# Designing a minibinder against a cyanophage baseplate Pam3 plug gp18 domain

The target is a cyanophage baseplate Pam3 plug gp18 domain-containing protein from Peptostreptococcaceae, and the sequence shown may be one domain of it.

Target sequence: MNLDELTDTTLEEIEYLKIEKENIPYCFTYDYGKHIFEFEISYNEVNDFFTADLYLLEGINKIPIVIGEKIMLNQMLFKTKAYLNINLPKLIPYDFSENSKRAGFDEIDNIYLVVVKDVAI

Starting 92-residue minibinder: SNENARDNAYALLYIRLLQIRALAREPGRDARPIIRRLIEIIEEAIENPFIGEDFKRELRRRLKELDPDDEDSVERFFEEHLEDILERLERN

A model of the two together, with the target as the first chain:
């Protein structure tokens, strides 16, 4: 039996964000920890990948944290800025069917940006 | 970097085990492929160079408790061992 079927039970147990490829470019806010972040989502047609810009919102100030982060399957986002003393959203693009080989235009509807906790070392 | 690869390895293990737990909780679903996939996930983690050796030792020890043909061992694994593994992976 194939276990690649994503179910409502699985979705109820995880926190995730979805990329809405038809609305690109777009932005949204996301509360994480004690901060409010803004994501700006873009798509690179030449090389077929999506990017996220991450900003920290403090009042009317919009502070850039990461610009042009490539959204890659199975790779946690924003790790290049992990040295900052800011609790950044911990997201990993994941395909629960495990059929996707990359996070391109044709695959992105099957990919979830799963929110993970800091994992024990 | 090795730190990023470690974080990815643990995050992927966590997500895959969450999915297994969710599937196992669905009424009427055949448990056999779920158990088989669970074993694959844990064995892949044991072979993953980015998973720590102390954690691998724990995974090996717990996996020895799982006999796919023994319904009580399967129930105990899902109710106790899987939950403990997930709890350790969630620790902040």

The site centers on target strand residues I92, Y94 and V114, with F96, E98 and V116 in adjoining loops. Around them lie the target's N-terminal stretch from M1 to I14, partly helical, the loop from N74 to K79, and the C-terminal tail. The starting binder meets this surface mainly through helix 1.

All structures and effects on binding here come from computational prediction, with none measured in a laboratory. Each round makes swaps in the template, the best design so far, and is judged against it.

## 1. A11->L/Q19->M

This pair of helix 1 swaps is predicted to be deleterious. Binder A11 touches target M76, while leucine also reaches I92, V116 and V119. Methionine at 19 keeps the contact with target F96 and adds L3. However, binder N8 loses its hydrogen bonds to target Q75 and the M76 backbone, so the added bulk may shift the helix. The starting design remains the template.

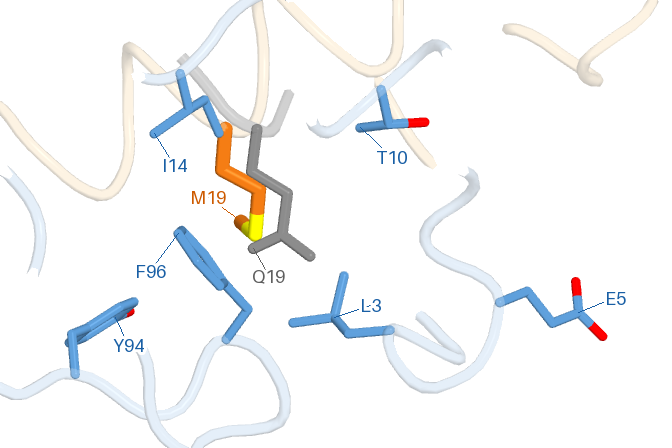
Q19->M among target L3, T10, Y94 and F96, with the old side chain in gray, the new one in orange and target residues in blue. Throughout, dashed lines are the polar contacts of just the one model drawn; the discussion ignores those that don't recur across predictions.

## 2. D7->N/R16->S

Removing these charges from helix 1 is predicted to be neutral. Binder D7 gives up its salt bridge to target K79, and R16 its bridge to E98. Meanwhile, binder N8 gains a hydrogen bond to the target N74 backbone and R29 pairs with target E5, which may compensate. Neither swap is kept.

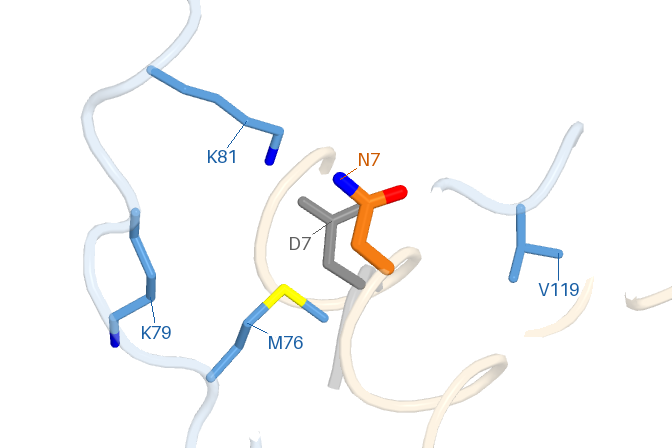
D7->N near target M76 and K79.

## 3. L18->I/E26->H

The combination is predicted to be beneficial. In helix 1, isoleucine only grazes target E13 and I14, where leucine rested against I14. In the following loop, histidine gives up the glutamate's hydrogen bond to target T7 and just brushes T9. These lighter contacts do not explain the gain, though removing a negative charge may help near an acidic stretch of the target. Both swaps enter the template.

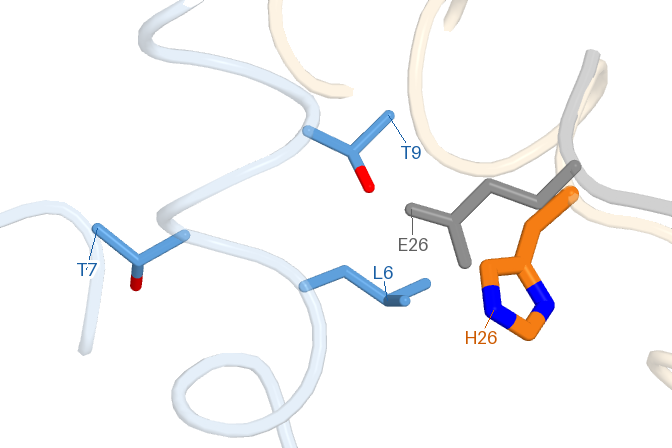
E26->H beside target L6, T7 and T9.

## 4. I18->L/A22->M

Restoring leucine at 18 while enlarging position 22 is computed to be unfavorable. Leucine recovers its contact with target I14, and methionine lies against T10 and E13, where alanine met T9 and E13. Helix 1 may have little room against the target helix here, but the reversion could also carry the cost. The template keeps I18 and A22.

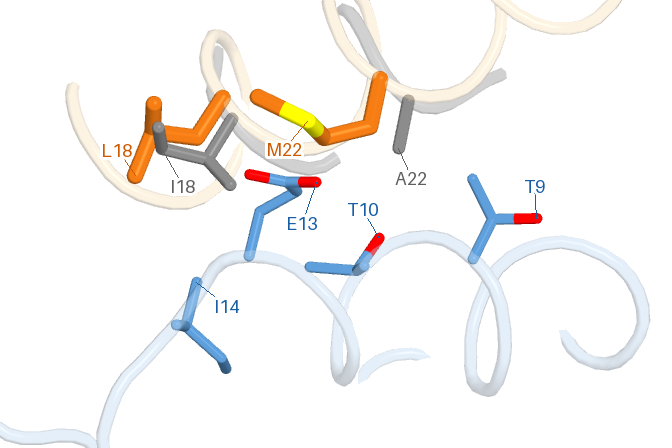
A22->M and I18->L facing target T9, T10, E13 and I14.

## 5. A22->E/N92->H

These swaps are predicted to be deleterious. Glutamate at 22 puts a negative charge close to target E13, and binder R21 and R25 both lose their salt bridges to that residue. At the binder's C-terminus, histidine skims the target tail much as asparagine did. Disruption around E13 is the likelier cause, and the pair is dropped.

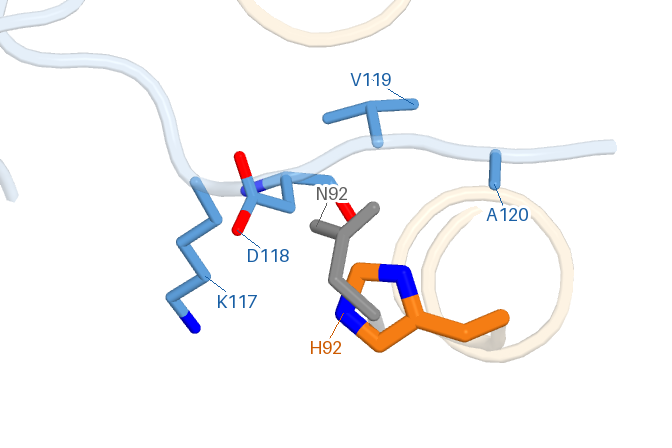
N92->H alongside target K117, D118, V119 and A120.

## 6. D7->N/R37->Q

The model computes this change to be unfavorable. Position 7 again loses its salt bridge to target K79. In helix 2, binder R37 had touched target M1 and paired with E98, whereas glutamine makes no lasting contact. Since D7->N was part of a neutral pair in round 2, suspicion falls on losing R37, although the templates differ. Neither swap carries forward.

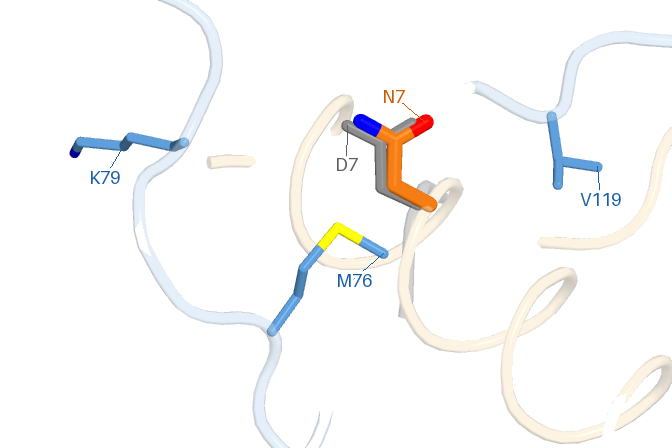
D7->N with target M76, K79 and V119.

## 7. Y10->M/Y14->M

Replacing both helix 1 tyrosines is predicted to be neutral. Binder Y10 rests on target V119, while Y14 has no persistent partner in this template. The methionines only brush target I121 and K117, respectively, which suggests that aromatic rings are dispensable at this edge of the site. The template is unchanged.

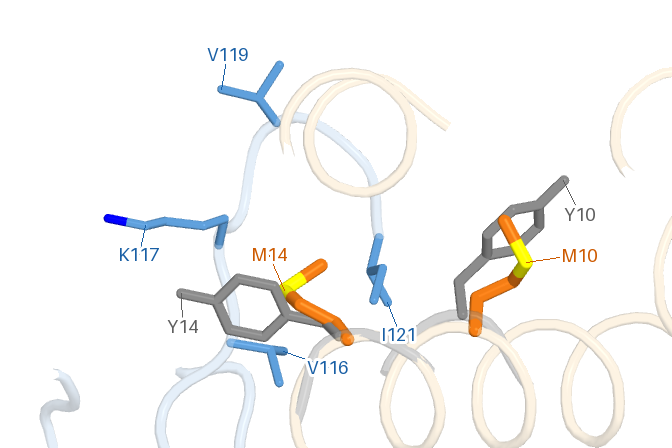
Y10->M and Y14->M near target V116, K117, V119 and I121.

## 8. L23->F/P33->E

The effect here is predicted to be neutral. In helix 1, binder L23 touches target M1 and L6, and phenylalanine retains only L6. In helix 2, glutamate loses the proline's contact with target M1. These contacts with the target's first residue appear to contribute little, and the template stays as it is.

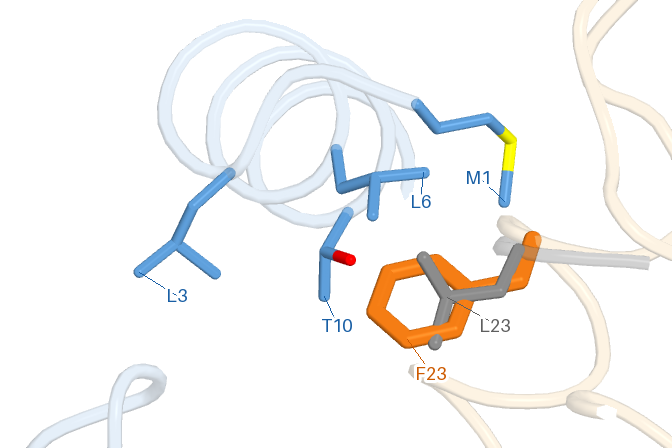
L23->F beside target M1, L3, L6 and T10.

## 9. L12->F/Q19->E

This pair is predicted to be strongly deleterious, and the model can no longer place the binder reliably. In the template, binder L12 sits against target N74, I92 and Y94, while Q19 touches T10 and F96 and hydrogen-bonds to the F96 backbone. A ring may be too large at 12, and glutamate lacks the amide that can donate a bond to a backbone carbonyl. With no dependable structure, both explanations are tentative. The swaps are discarded.

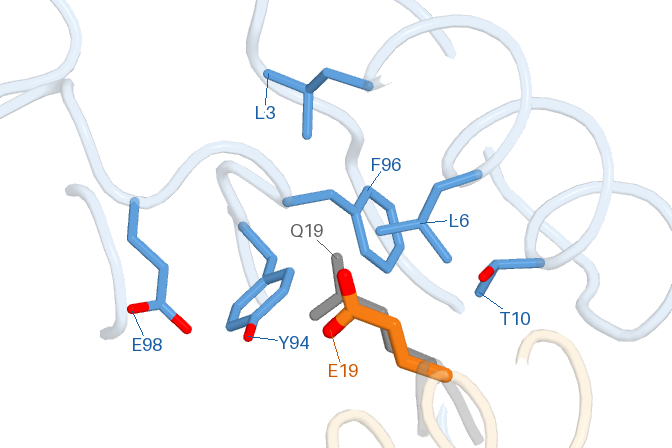
Q19->E among target L3, T10, Y94, F96 and E98.

## 10. L12->Y/L89->I

Together these swaps are computed to be strongly unfavorable. Tyrosine at 12 keeps target N74 and Y94 but loses I92, and binder R16 loses a hydrogen bond to Y94. In helix 4, position 89 trades faint contacts with the target tail for a backbone hydrogen bond to A120. Taken with round 9, this suggests that an aromatic ring fits poorly at 12. The template retains both leucines.

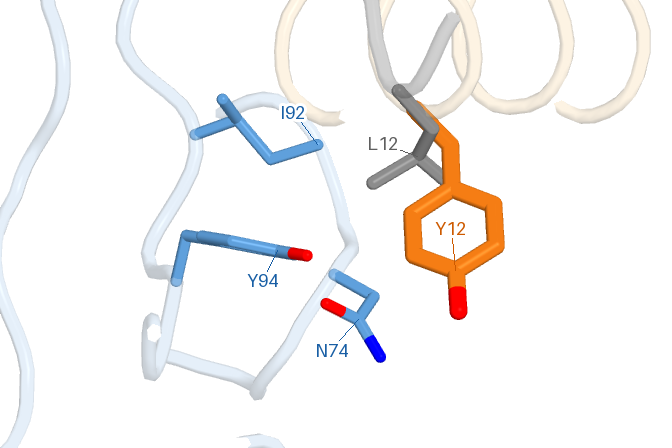
L12->Y against target N74, I92 and Y94.

## 11. R6->W/R37->Y

Exchanging these arginines for aromatics is predicted to be deleterious. Binder R6, in helix 1, only grazed target I121, and tryptophan finds no stable partner. Tyrosine at 37 replaces the salt bridge to target E98 with a hydrogen bond and loses M1, while binder R16 loses its bond to Y94. As in round 6, a positive charge at 37 seems useful. Both arginines stay.

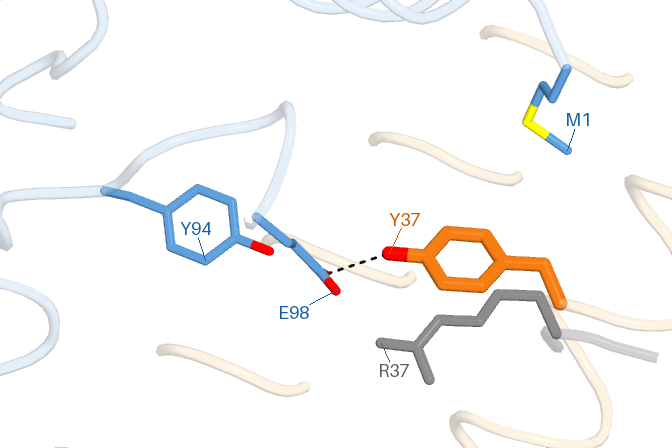
R37->Y near target M1, Y94 and E98.

## 12. N4->S/L23->A

Shortening these helix 1 side chains is predicted to be neutral. Serine has only slight contact with target K79, where asparagine sat against it. Alanine still touches target L6, and binder I34 picks up the contact with M1. Leucine's bulk at 23 therefore seems to add little. The swaps are not adopted.

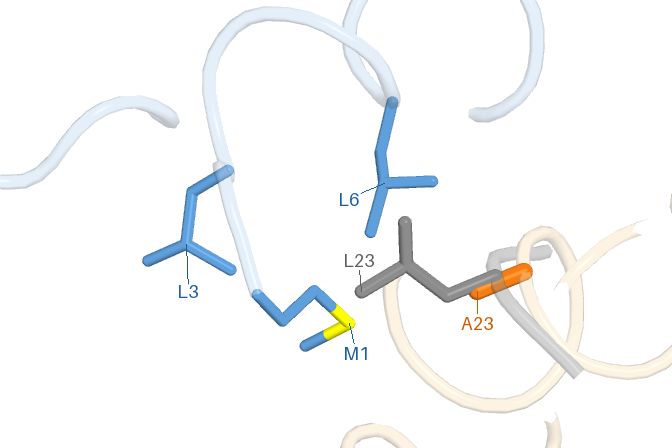
L23->A with target M1, L3 and L6.

## 13. A11->G/L12->V

Trimming these neighbors in helix 1 is computed to be favorable. Glycine keeps faint contacts with target I92 and V116, and valine retains N74 while giving up I92 and Y94. Elsewhere, binder D7 now meets target M76, and R16 lies against Y94. Both new residues usually favor helices less than those they replace, so the gain may come from a closer fit to the target. The pair joins the template.

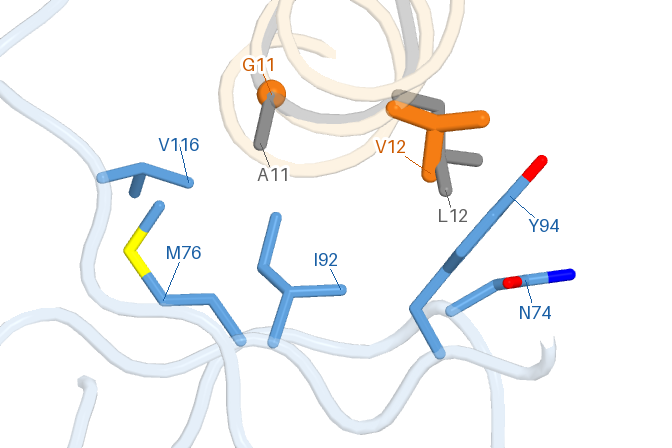
L12->V and A11->G facing target N74, M76, I92, Y94 and V116.

## 14. N4->D/Q19->K

The outcome of these swaps is predicted to be neutral. Lysine at 19 keeps the glutamine's hydrogen bond to the target F96 backbone, adds one to the L3 backbone and forms a salt bridge with target D4. The binder's new aspartate only brushes target K79. Binder D7, R16 and A22 lose contacts with target M76, Y94 and T9, respectively, perhaps offsetting the gains. The template is unchanged.

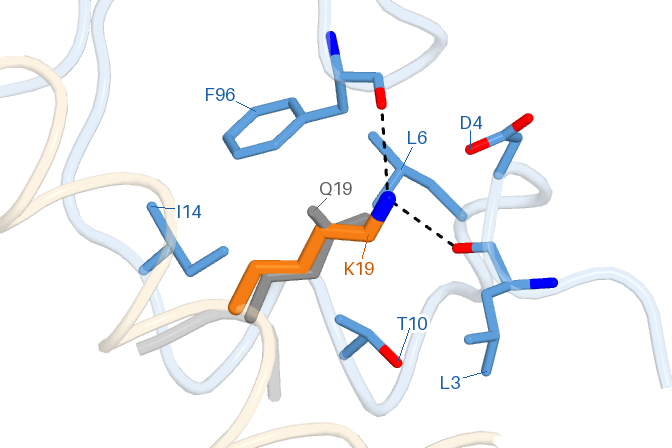
Q19->K among target L3, D4, T10 and F96.

## 15. G11->V/L89->I

This combination is predicted to be deleterious. Valine reaches target M76, I92 and V116 more fully than glycine, but binder I15 loses I92, Y14 loses V116 and D7 loses M76. Isoleucine at 89 stays in light contact with the target tail. As in round 1, bulk at 11 may displace its neighbors, though L89->I also appeared in an unfavorable pair earlier. Neither is retained.

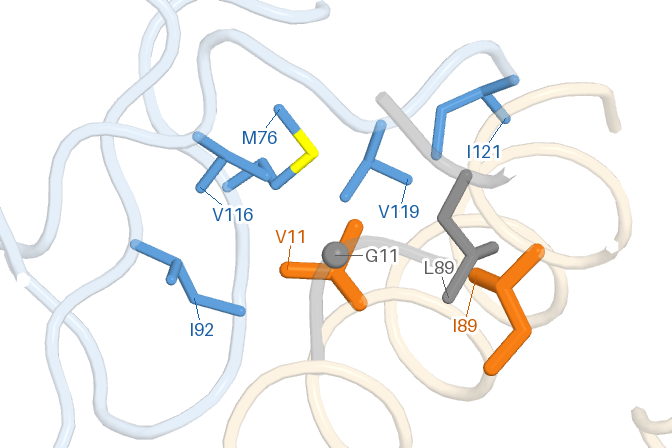
G11->V and L89->I with target M76, I92, V116, V119 and I121.

## 16. P33->L/N92->Y

These larger side chains are predicted to be neutral. Leucine loses the proline's contact with target M1, which binder H26 picks up. The terminal tyrosine lies along target V119, A120 and I121, where asparagine touched D118 and A120. Any gain there may be balanced by binder R16 leaving target Y94 and Q19 losing its bond to the F96 backbone. The template stands.

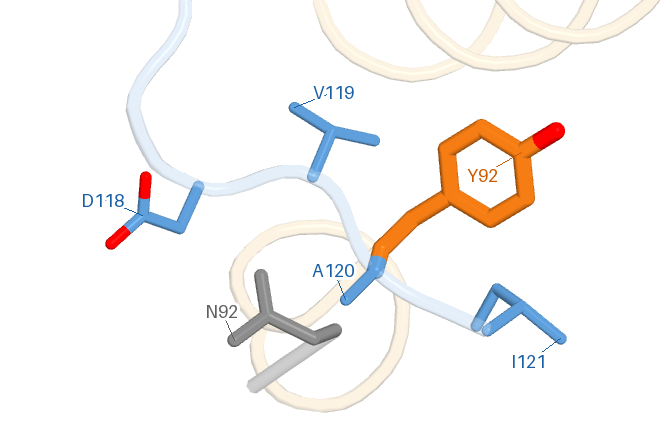
N92->Y along target D118, V119, A120 and I121.

## 17. N4->D/L23->Y

The pair is predicted to be beneficial. Binder L23 touched only target L6, whereas tyrosine nestles against M1, L3 and L6 and hydrogen-bonds to the backbone of N2, L3, E5 and L6. Binder Q19 also gains a bond to the target L3 backbone. Aspartate at 4 keeps the contact with target K79.

Phenylalanine at 23 and aspartate at 4 each appeared in a neutral pair, which points to the tyrosine hydroxyl, although no variant isolates it. Both swaps enter the template.

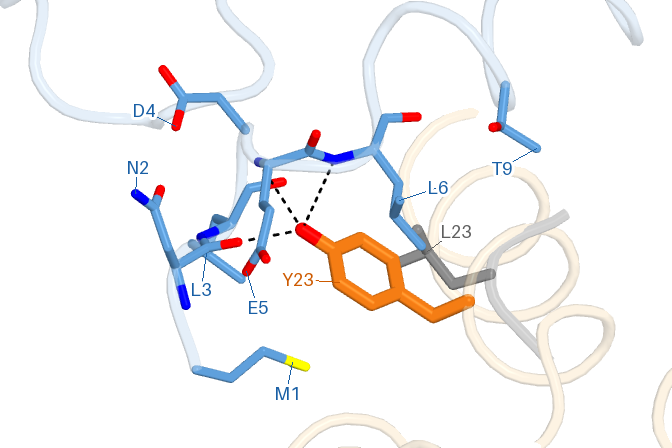
L23->Y against the target's N-terminal residues M1 through L6.

## 18. F55->I/R88->I

Placing isoleucine at both positions is computed to be unfavorable. Binder F55 in helix 3 rests against target I121 and R88 in helix 4 grazes it, but neither replacement holds a contact. Binder I15 also loses target V116, while Q19 and Y23 lose bonds to the L3 and N2 backbone, respectively. The binder may shift once its hold on the tail loosens. F55 and R88 remain.

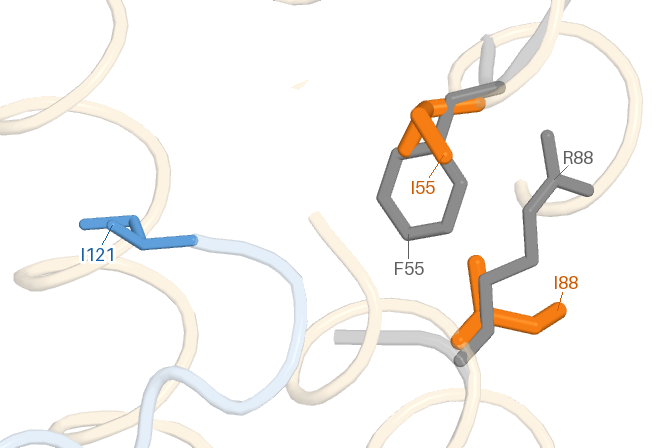
F55->I and R88->I near target I121.

## 19. D7->I/N8->D

Moving the negative charge one position along helix 1 is predicted to be neutral. Aspartate at 8 takes over the salt bridge to target K79 and keeps the hydrogen bond to the M76 backbone. Isoleucine at 7 retains target M76 and K79 and adds I121. Binder Q19 and Y23 lose some bonds to the target's N-terminal backbone, possibly cancelling any gain. The swaps are not kept.

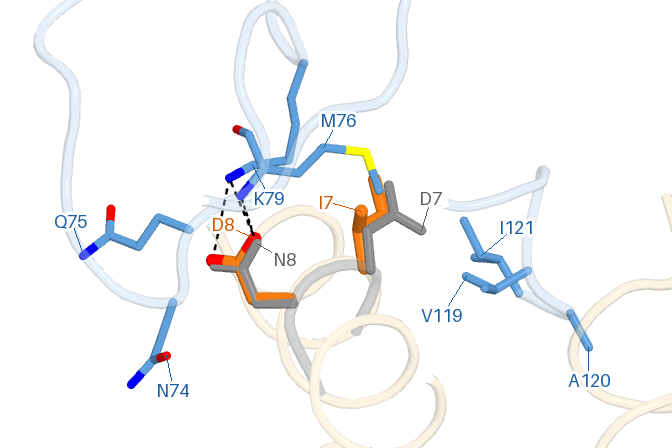
D7->I and N8->D near target Q75, M76, K79 and I121.

## The final design

The best design is the template from round 17, carrying N4->D/A11->G/L12->V/L18->I/L23->Y/E26->H. It is predicted to be far better than the start, with a confidently modelled interface.

Final sequence: SNEDARDNAYGVLYIRLIQIRAYARHPGRDARPIIRRLIEIIEEAIENPFIGEDFKRELRRRLKELDPDDEDSVERFFEEHLEDILERLERN

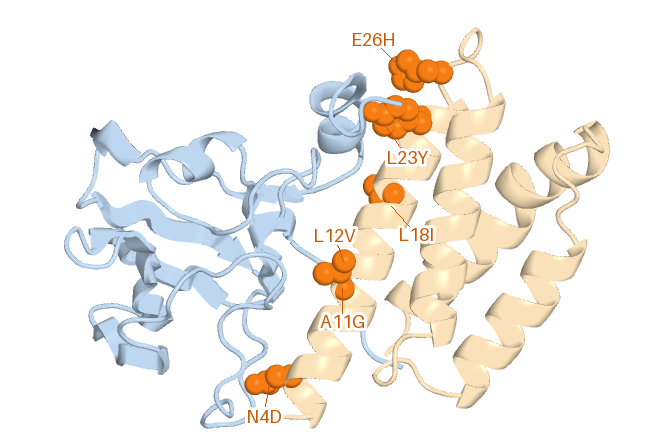
The whole final complex, with the target in pale blue, the binder in pale orange and side chains that differ from the start as orange spheres.

## What this target wants from a binder

The predictions favor a helix lying close against the target's hydrophobic patch. Binder I15, never swapped, sits at its center against target I92, Y94, F96, V114 and V116. Nearby, small residues do best: glycine at 11, valine at 12 and alanine at 22. Because swaps always came in pairs, each single-position preference is an inference.

At the target's N-terminus, the predictions favor side chains that combine nonpolar contact with backbone hydrogen bonds. Tyrosine suits binder position 23, and position 19 appears to need a donor such as glutamine or lysine. Isoleucine at 18 and histidine at 26 are favored as a pair, for reasons the contacts leave unclear.

Around the rim, the modelled interface pairs binder arginines with target acids: R16 and R37 with E98, R21 and R25 with E13, and R29 with E5. R37 has the clearest support. An aspartate at binder position 7 or 8 can pair with target K79, though that bridge seems optional. Binder F55, against target I121, looks worth keeping, while positions 10, 14 and 33 appear tolerant.

The predictions argue against aromatics at 12, bulk at 11 or 22, glutamate at 19 or 22, and removing the charge at 37. At this site, a larger side chain that adds contacts of its own can come with the loss of others along the helix.